# Fitting a minibinder to a DUF2283 protein

The surface covered by this 77-residue minibinder combined an exposed strand edge, a broad hydrophobic patch and a rim of polar loops. It belonged to a bacterial DUF2283 domain-containing protein. All structures and binding effects described here were predicted by computation, and none was measured.

Target sequence: MKIKYFSDTDTALIEFFSRKTSETKEINENIYIDLDASGNLVALRIEHARQQANLPFLSYEQVEEEKPKKSHQRARLKIHR

Starting binder: MEYLIESEDGRYRLRLEADGPRRLSFEVSYRDDDGDEVYRVFSVTFAFPDGLAERIARRIKRYYESLPHRRYRVYEL

Structure prediction before any mutation:
């Protein structure tokens, strides 16, 4: 997952996956979702991000990849403010 | 409020949880099955202006409910 903030336009882009965007849907004039060819939500775009999403507040957690076995120990990254 | 969206093939999950009028969490998982069953799960929480978190969640839910072919199952939790 990548989180980009463009300070010149106050735009936040949250890419859940590095997949090609096939379609963008407007939730409102400031919030857009990007969808892949299957219709899966792959990115979220927030205009006026400080007002719309209270940046810089962000909580992030990557839950571990599930493999059949072995070590369940994975890095869980939490970003707290 | 809480919605779970699952693709018909089970390779994609989207969980939307509005915790109060301002907080919306996205829990997104995708299985990239190149011979290994690997799930990638991310959870991101945002604080939105009053009332917007639930409206976003409902709009996304309605989008998935409107798709032809029932490519997704939508659950209200």
């Amino acid at each position: 997952m990548k989180i980009k903030y463009f300070s010149d336009t106050d735009t936040a882009l949250i890419e859940f996956f590095s997949r090609k965007t096939s379609e963008t849907k407007e939730i409102n004039e400031n919030i857009y979702i990007d969808l892949d060819a299957s219709g899966n939500l792959v990115a979220l775009r927030i205009e006026h991000a400080r007002q719309q999403a209270n940046l810089p507040f962000l909580s992030y957690e990557q839950v571990e990849e599930e493999k059949p076995k072995k070590s369940h120990q994975r890095a869980r990254l939490k970003i707290h403010r | 409020m809480e919605y779970l969206i699952e693709s018909e093939d089970g390779r994609y999950r989207l969980r939307l949880e509005a915790d109060g009028p301002r907080r919306l969490s996205f829990e997104v998982s995708y299985r990239d099955d190149d011979g290994d069953e690997v799930y990638r799960v991310f959870s991101v929480t945002f604080a939105f202006p009053d009332g917007l978190a639930e409206r976003i969640a409902r709009r996304i839910k309605r989008y998935y409910e409107s798709l032809p072919h029932r490519r997704y199952r939508v659950y209200e939790l």

In the starting model, the binder's fourth strand paired with target Ser59, Glu61 and Val63. Its sheet covered target Phe16, Phe17 and Leu41, while its helix lay over target Ile27 and Ile31. A script chose the mutations, all in the binder, and each candidate was compared with the reference, the best design up to that point.

## The loops and the helix

The candidate p.Phe48Leu + p.Tyr72Phe came out behind the starting design in the prediction. Binder Phe48 had rested on target Ile31 and Ile46, while binder Tyr72 had hydrogen-bonded to target Ser38 and Asn40. The pair removed an aromatic ring and a hydroxyl at once, and without a reliable pose neither loss could be singled out.

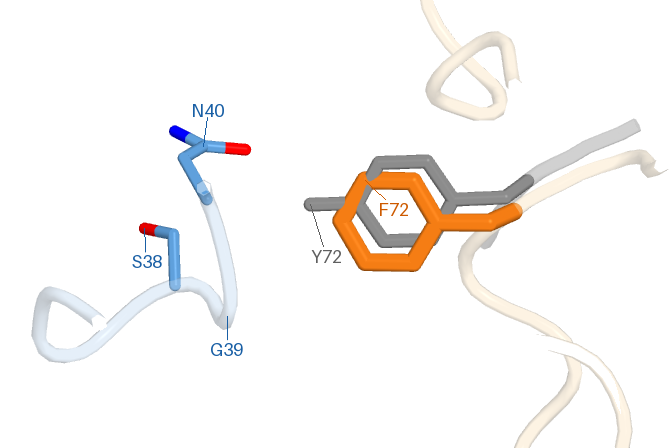
The p.Tyr72Phe site near target Ser38, Gly39 and Asn40, with the old side chain gray, the new one orange and target residues blue. Throughout, dashed lines are the polar contacts of just the one model drawn; a bond that most other predictions lack is treated as absent in the text.

With p.Val38Ile + p.Ile56Tyr + p.Arg71His, predicted binding was about unchanged. On the helix, Tyr56 kept target Ile31 and traded packing on Ile27 for a hydrogen bond to Asn28. His71 lost the arginine's bond to the target Ser38 backbone, and Ile38 found no lasting partner. The binder shifted, its Phe26 and Phe48 giving up some packing, so gains and losses may have cancelled.

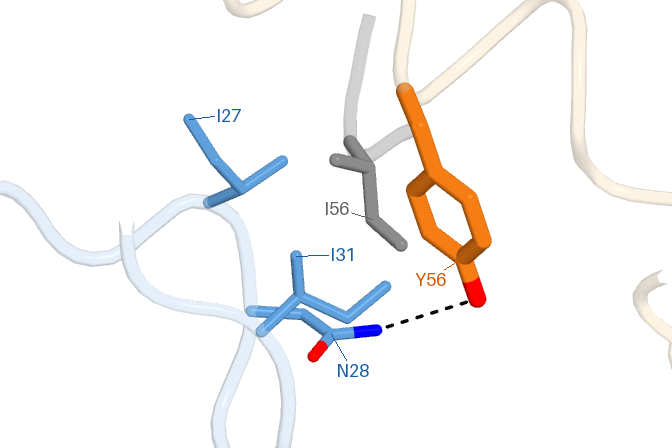
The p.Ile56Tyr mutation beside target Ile27, Asn28 and Ile31.

## The paired strand and the hydrophobic patch

Next, p.Tyr39Trp + p.Ala47Asn scored above the reference and replaced it. At one end of the paired strand, the larger ring of Trp39 settled against target Glu66, which tyrosine had only grazed. At the other, Asn47 gave up alanine's contact with target Phe57, while neighbouring binder Phe46 gained target Ala53 and Leu55, and binder Phe48 also reached Ala53. Better seating at either end could have outweighed some packing lost elsewhere.

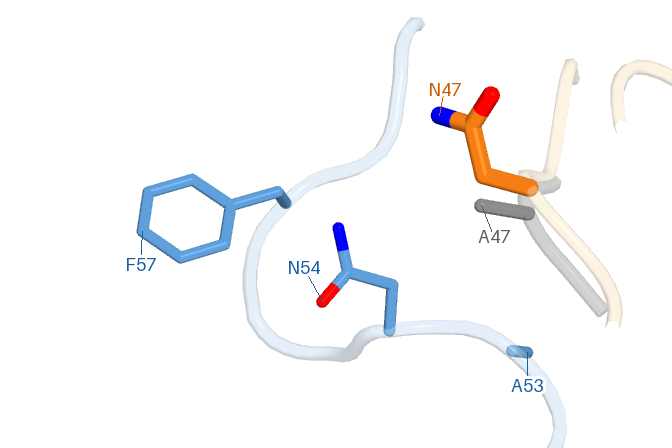
The p.Ala47Asn mutation with target Ala53, Asn54 and Phe57.

The combination p.Phe42Arg + p.Tyr72Phe was predicted to bind far more weakly. Binder Phe42 had lain among target Met1, Phe16, Phe17 and Gln62, so arginine brought a charge to a largely nonpolar site. The hydroxyl of binder Tyr72 disappeared too. No dependable complex emerged to show which mattered.

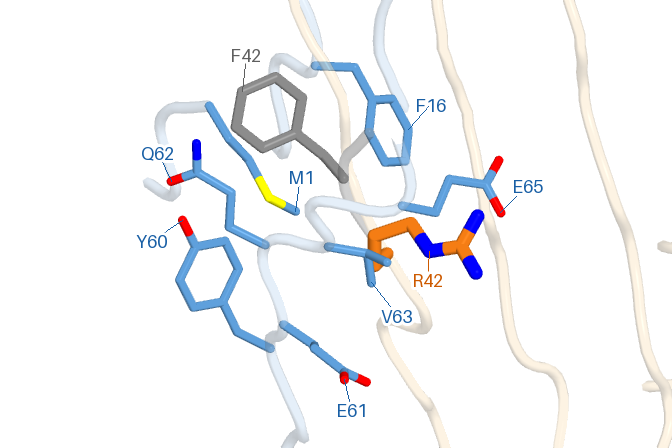
The p.Phe42Arg mutation near target Met1, Phe16 and Gln62, with the variant laid onto the earlier design's pose.

Pairing the same arginine differently, p.Phe42Arg + p.Glu65Ala also fell far behind in the prediction, with no convincing pose. Binder Glu65, on the helix, had no stable target contact to lose. That cast suspicion on replacing the Phe42 ring in this background, although an effect of alanine on the binder itself remained possible.

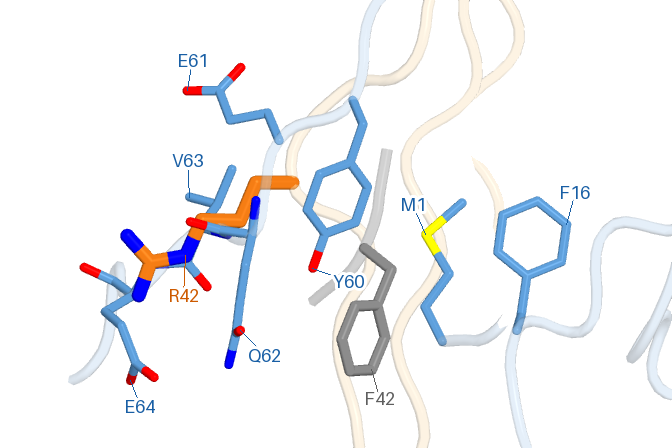
Target Met1, Phe16 and Tyr60 around p.Phe42Arg, shown with the variant superimposed on the earlier pose.

The mutations p.Ser29Lys + p.Phe46Gln were expected to hurt badly. Binder Ser29 had merely brushed target Phe17, but binder Phe46 had nestled among target Ile14, Ile46, Ala53, Leu55 and Leu58. A polar amide would find few hydrogen-bond partners there, making glutamine the likelier cause, though the model could not place this binder with confidence.

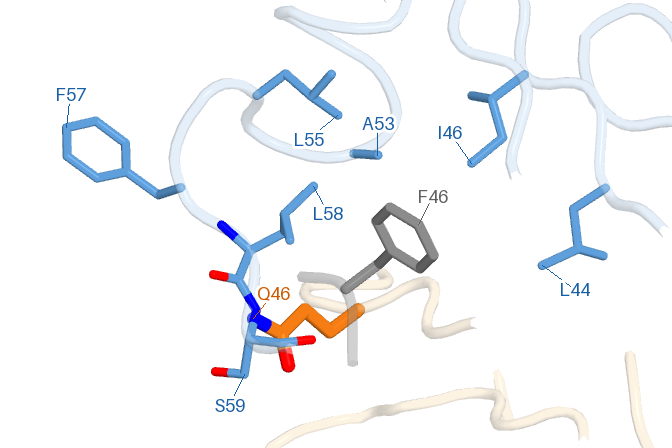
The p.Phe46Gln mutation among target Leu44, Ile46, Leu55 and Leu58, with the variant overlaid on the earlier pose.

The triple p.Phe42Arg + p.Phe46Leu + p.Phe48Leu scored far below the reference. It stripped the rings from a stretch that had covered the target from Met1 and Phe16 across to Ile31 and Ile46. Leucine preserved hydrophobicity but offered less surface, which may help explain why no clear binding mode survived.

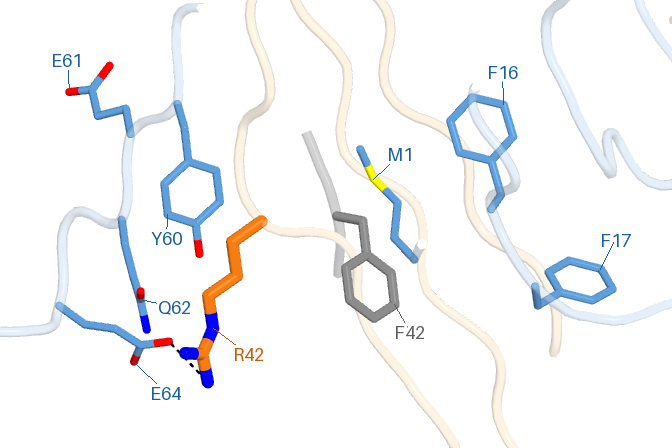
The p.Phe42Arg site with target Met1, Phe16, Phe17 and Gln62.

For p.Phe42Gln + p.Arg71Leu, the prediction was roughly level with the reference. Gln42 kept target Met1 and Gln62 but let go of Phe16 and Phe17, which binder Phe26 and Tyr12 respectively picked up. Position 42 could apparently do without a ring when other residues covered the patch. Leu71, like histidine earlier, lost the bond to target Ser38 with no evident net cost.

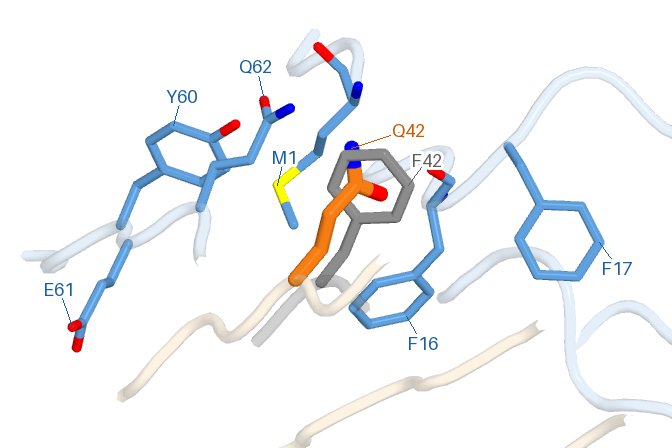
The p.Phe42Gln mutation beside target Met1, Phe16, Phe17 and Gln62.

## The strand edge and its surroundings

The candidate p.Ser43Arg + p.Ile56Phe was predicted to bind more weakly. Arg43 retained the backbone pairing with target Glu61 and added a salt bridge to it. Phe56 touched target Ile27 and Ile31 just as isoleucine had, but binder Phe46 lost target Leu55 while gaining Leu44, and binder Phe48 lost target Ile46. The new ring may have disturbed nearby packing enough to offset the charge pair.

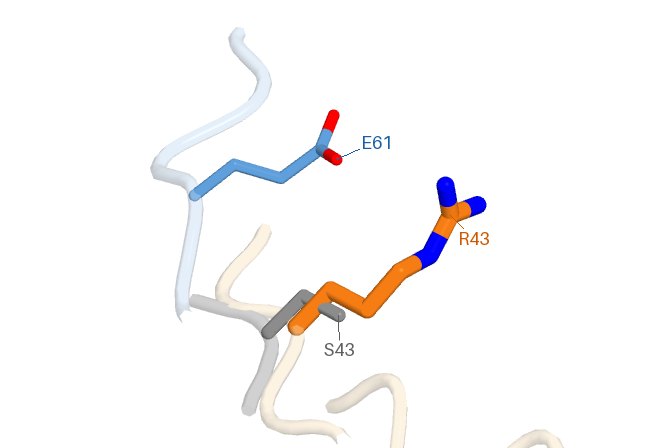
The p.Ser43Arg mutation and target Glu61.

Likewise, p.Thr45Met + p.Ile56Leu came out behind in the prediction. Met45 kept the backbone bond to target Ser59 and added side-chain packing, while Leu56 still met target Ile27 and Ile31. These contacts did not explain the decline. Losing threonine, whose branched side chain suits a strand, was one possibility.

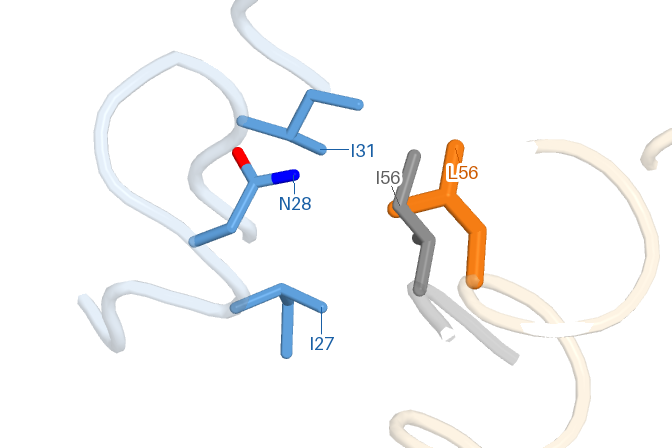
The p.Ile56Leu mutation near target Ile27, Asn28 and Ile31.

Predicted binding was far weaker for p.Arg22Lys + p.Phe48Leu, and the pose became uncertain. The first mutation conserved the charge of a loop residue that only skimmed target Asn54. The second removed the ring lying on target Ile31, Ile46 and Ala53, and seemed the more probable culprit.

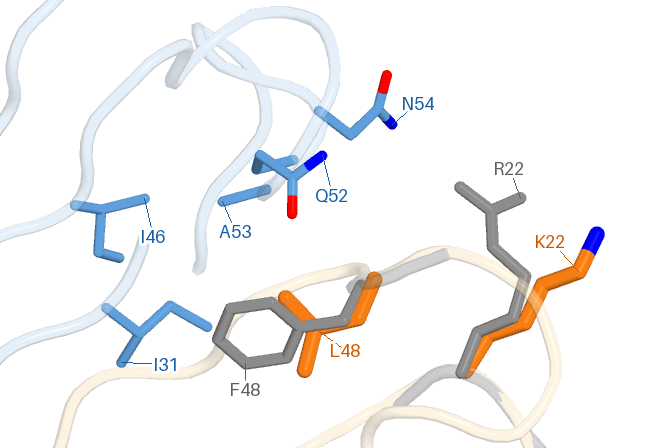
The p.Phe48Leu and p.Arg22Lys mutations near target Ile31, Ile46, Ala53 and Asn54, with the variant placed on the earlier pose.

The pair p.Tyr12Leu + p.Trp39Tyr also scored far below the reference, without a trustworthy pose. Binder Tyr12 had packed on target Asn40 and Leu41 and hydrogen-bonded to the Leu41 backbone, which a leucine side chain cannot do. Reverting Trp39 removed the indole that had rested on target Glu66, but the starting design had docked with Tyr39, pointing more toward position 12.

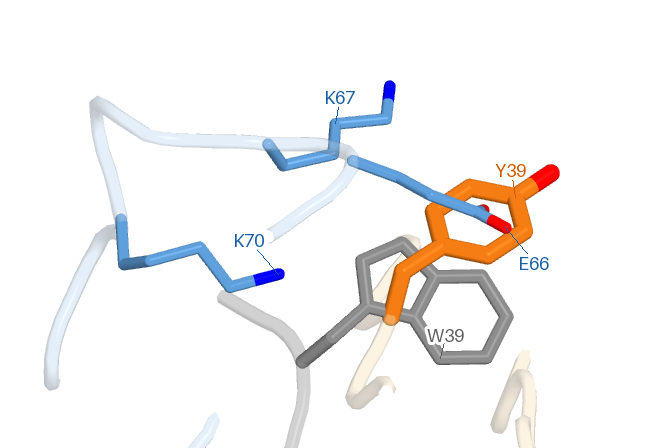
The p.Trp39Tyr mutation beside target Glu66, Lys67 and Lys70.

Bringing together p.Ser43Arg + p.Tyr72Phe gave a candidate predicted to bind more tightly, and it became the reference. Arg43 again formed its salt bridge with target Glu61, this time with binder Ile56 intact. Phe72 surrendered tyrosine's hydrogen bonds but packed on target Gly39 and Asn40. Those bonds thus seemed dispensable here, suggesting that the earlier Phe72 candidates had suffered mainly from their accompanying mutations.

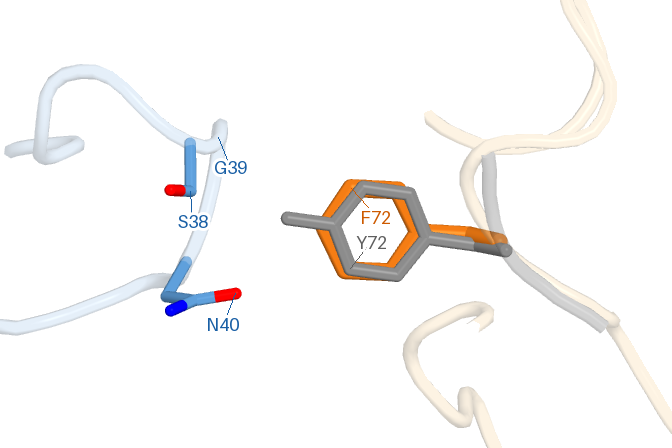
Target Ser38, Gly39 and Asn40 around p.Tyr72Phe.

## Around target Phe16 and Phe17, and across the patch

The mutations p.Tyr30Met + p.Pro49Arg were expected to help, and both were carried forward. Flexible Met30 kept the contact with target Phe17 and extended to Arg19. In the loop after the paired strand, Arg49 formed a backbone hydrogen bond with target Gln52, where proline had only packed. Proline lacks a backbone NH, so the gain may have owed as much to removing it as to adding arginine, though Met30 could also have contributed.

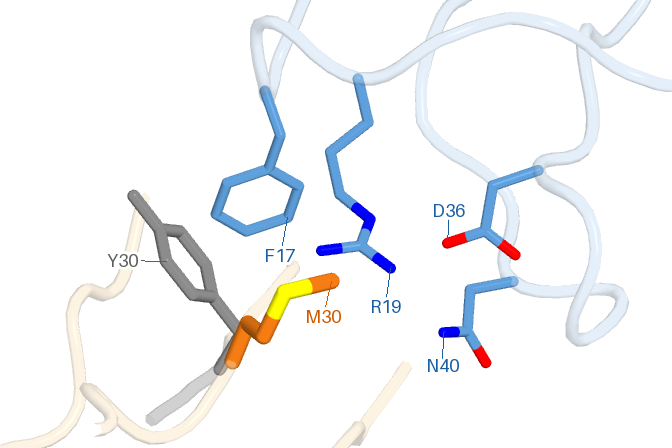
The p.Tyr30Met mutation with target Phe17, Arg19, Asp36 and Asn40.

Then p.Ser29Ala + p.Phe42Arg + p.Arg70Glu came out ahead in the prediction and took over as the reference. Arg42 lay along target Met1, Phe16, Phe17 and Gln62 and hydrogen-bonded to the Phe16 backbone, using both its long stem and its polar tip. Ala29 and Glu70 made only glancing contacts, while binder Trp39 gained backbone pairing with target Glu65. Since Arg42 had appeared in candidates that fared very poorly, its fit probably depended on the accompanying or previously retained mutations.

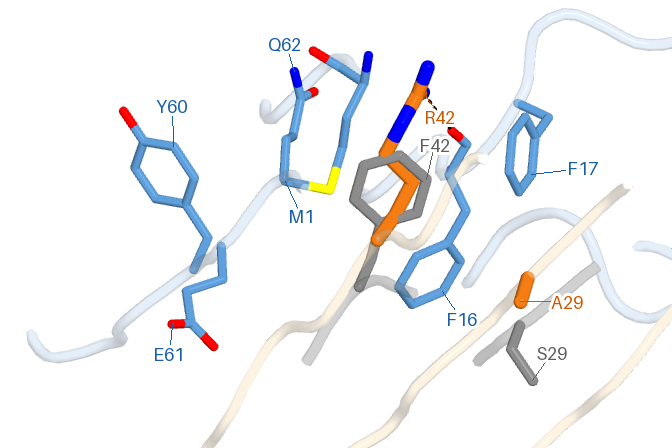
The p.Phe42Arg and p.Ser29Ala mutations near target Met1, Phe16, Phe17 and Gln62.

The candidate p.Val28Pro + p.Phe48Leu was predicted to bind much more weakly. Pro28 still touched target Phe16 and Phe17, but proline tends to disrupt a strand's hydrogen bonding. Leu48 held target Ala53 while losing Ile46, and binder Phe46 slipped off target Leu55. Both a strained sheet and thinner packing were plausible causes.

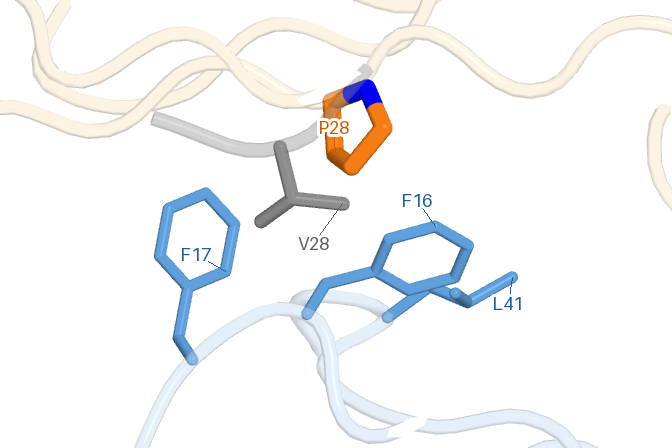
The p.Val28Pro mutation beside target Phe16, Phe17 and Leu41.

With p.Arg40Ile + p.Phe46Leu, the design scored far below the reference. Ile40 kept target Phe17 and added Glu64. Leu46 retained target Ile14 and Leu58 but no longer reached Leu44, Ile46 or Leu55, suggesting that hydrophobicity alone was insufficient and that this site needed the ring's size.

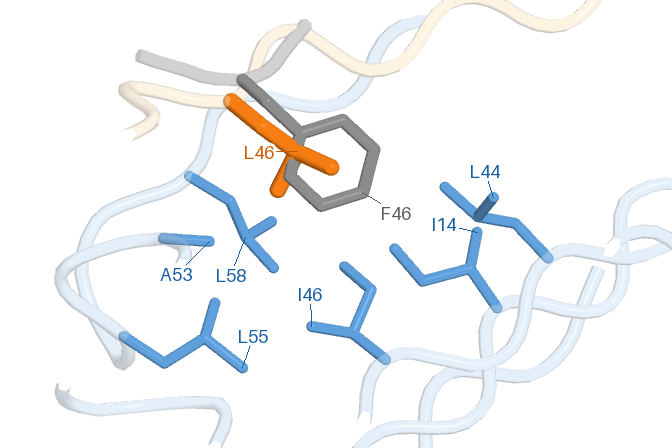
The p.Phe46Leu mutation among target Ile14, Leu44, Ile46, Leu55 and Leu58.

## The whole interface

The best design carried p.Ser29Ala + p.Tyr30Met + p.Tyr39Trp + p.Phe42Arg + p.Ser43Arg + p.Ala47Asn + p.Pro49Arg + p.Arg70Glu + p.Tyr72Phe. It came out far ahead of the start in the prediction, with a confidently modelled interface.

Its sequence: MEYLIESEDGRYRLRLEADGPRRLSFEVAMRDDDGDEVWRVRRVTFNFRDGLAERIARRIKRYYESLPHERFRVYEL

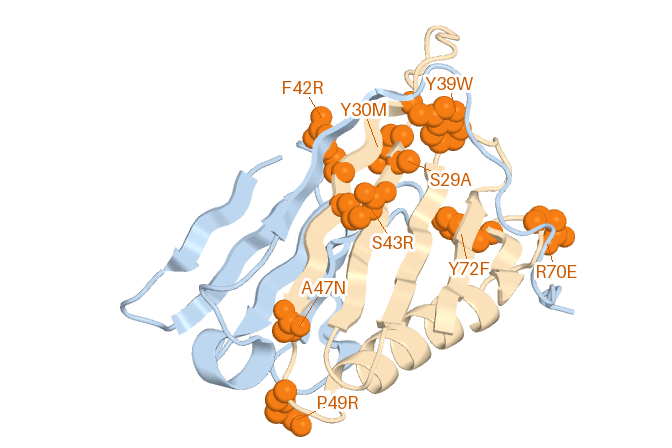
The whole final complex, with the target pale blue, the binder pale orange and side chains that differ from the start as orange spheres.

The predictions favored a binder strand paired along target Ser59 to Glu65, with large hydrophobic side chains beside it. Binder Phe46 covered target Ile14, Leu44, Ile46, Leu55 and Leu58, and binder Phe48 covered target Ile46 and Ala53. Every candidate that replaced either ring lost ground, although always alongside other mutations. The models also favored keeping binder Tyr12 against target Leu41, Val28 over target Phe16 and Phe17, and Thr45 and Ile56 in place.

Around that core, the favored designs had tryptophan at binder position 39, methionine at 30, arginine at 43 facing target Glu61, and a backbone NH at 49 available to target Gln52. Position 72 accepted either tyrosine or phenylalanine, position 71 appeared tolerant, and arginine suited position 42 only in a particular background. The predictions argued against smaller or polar replacements for the core rings, proline within the sheet, and judging a mutation by a new hydrogen bond or salt bridge without checking the surrounding packing.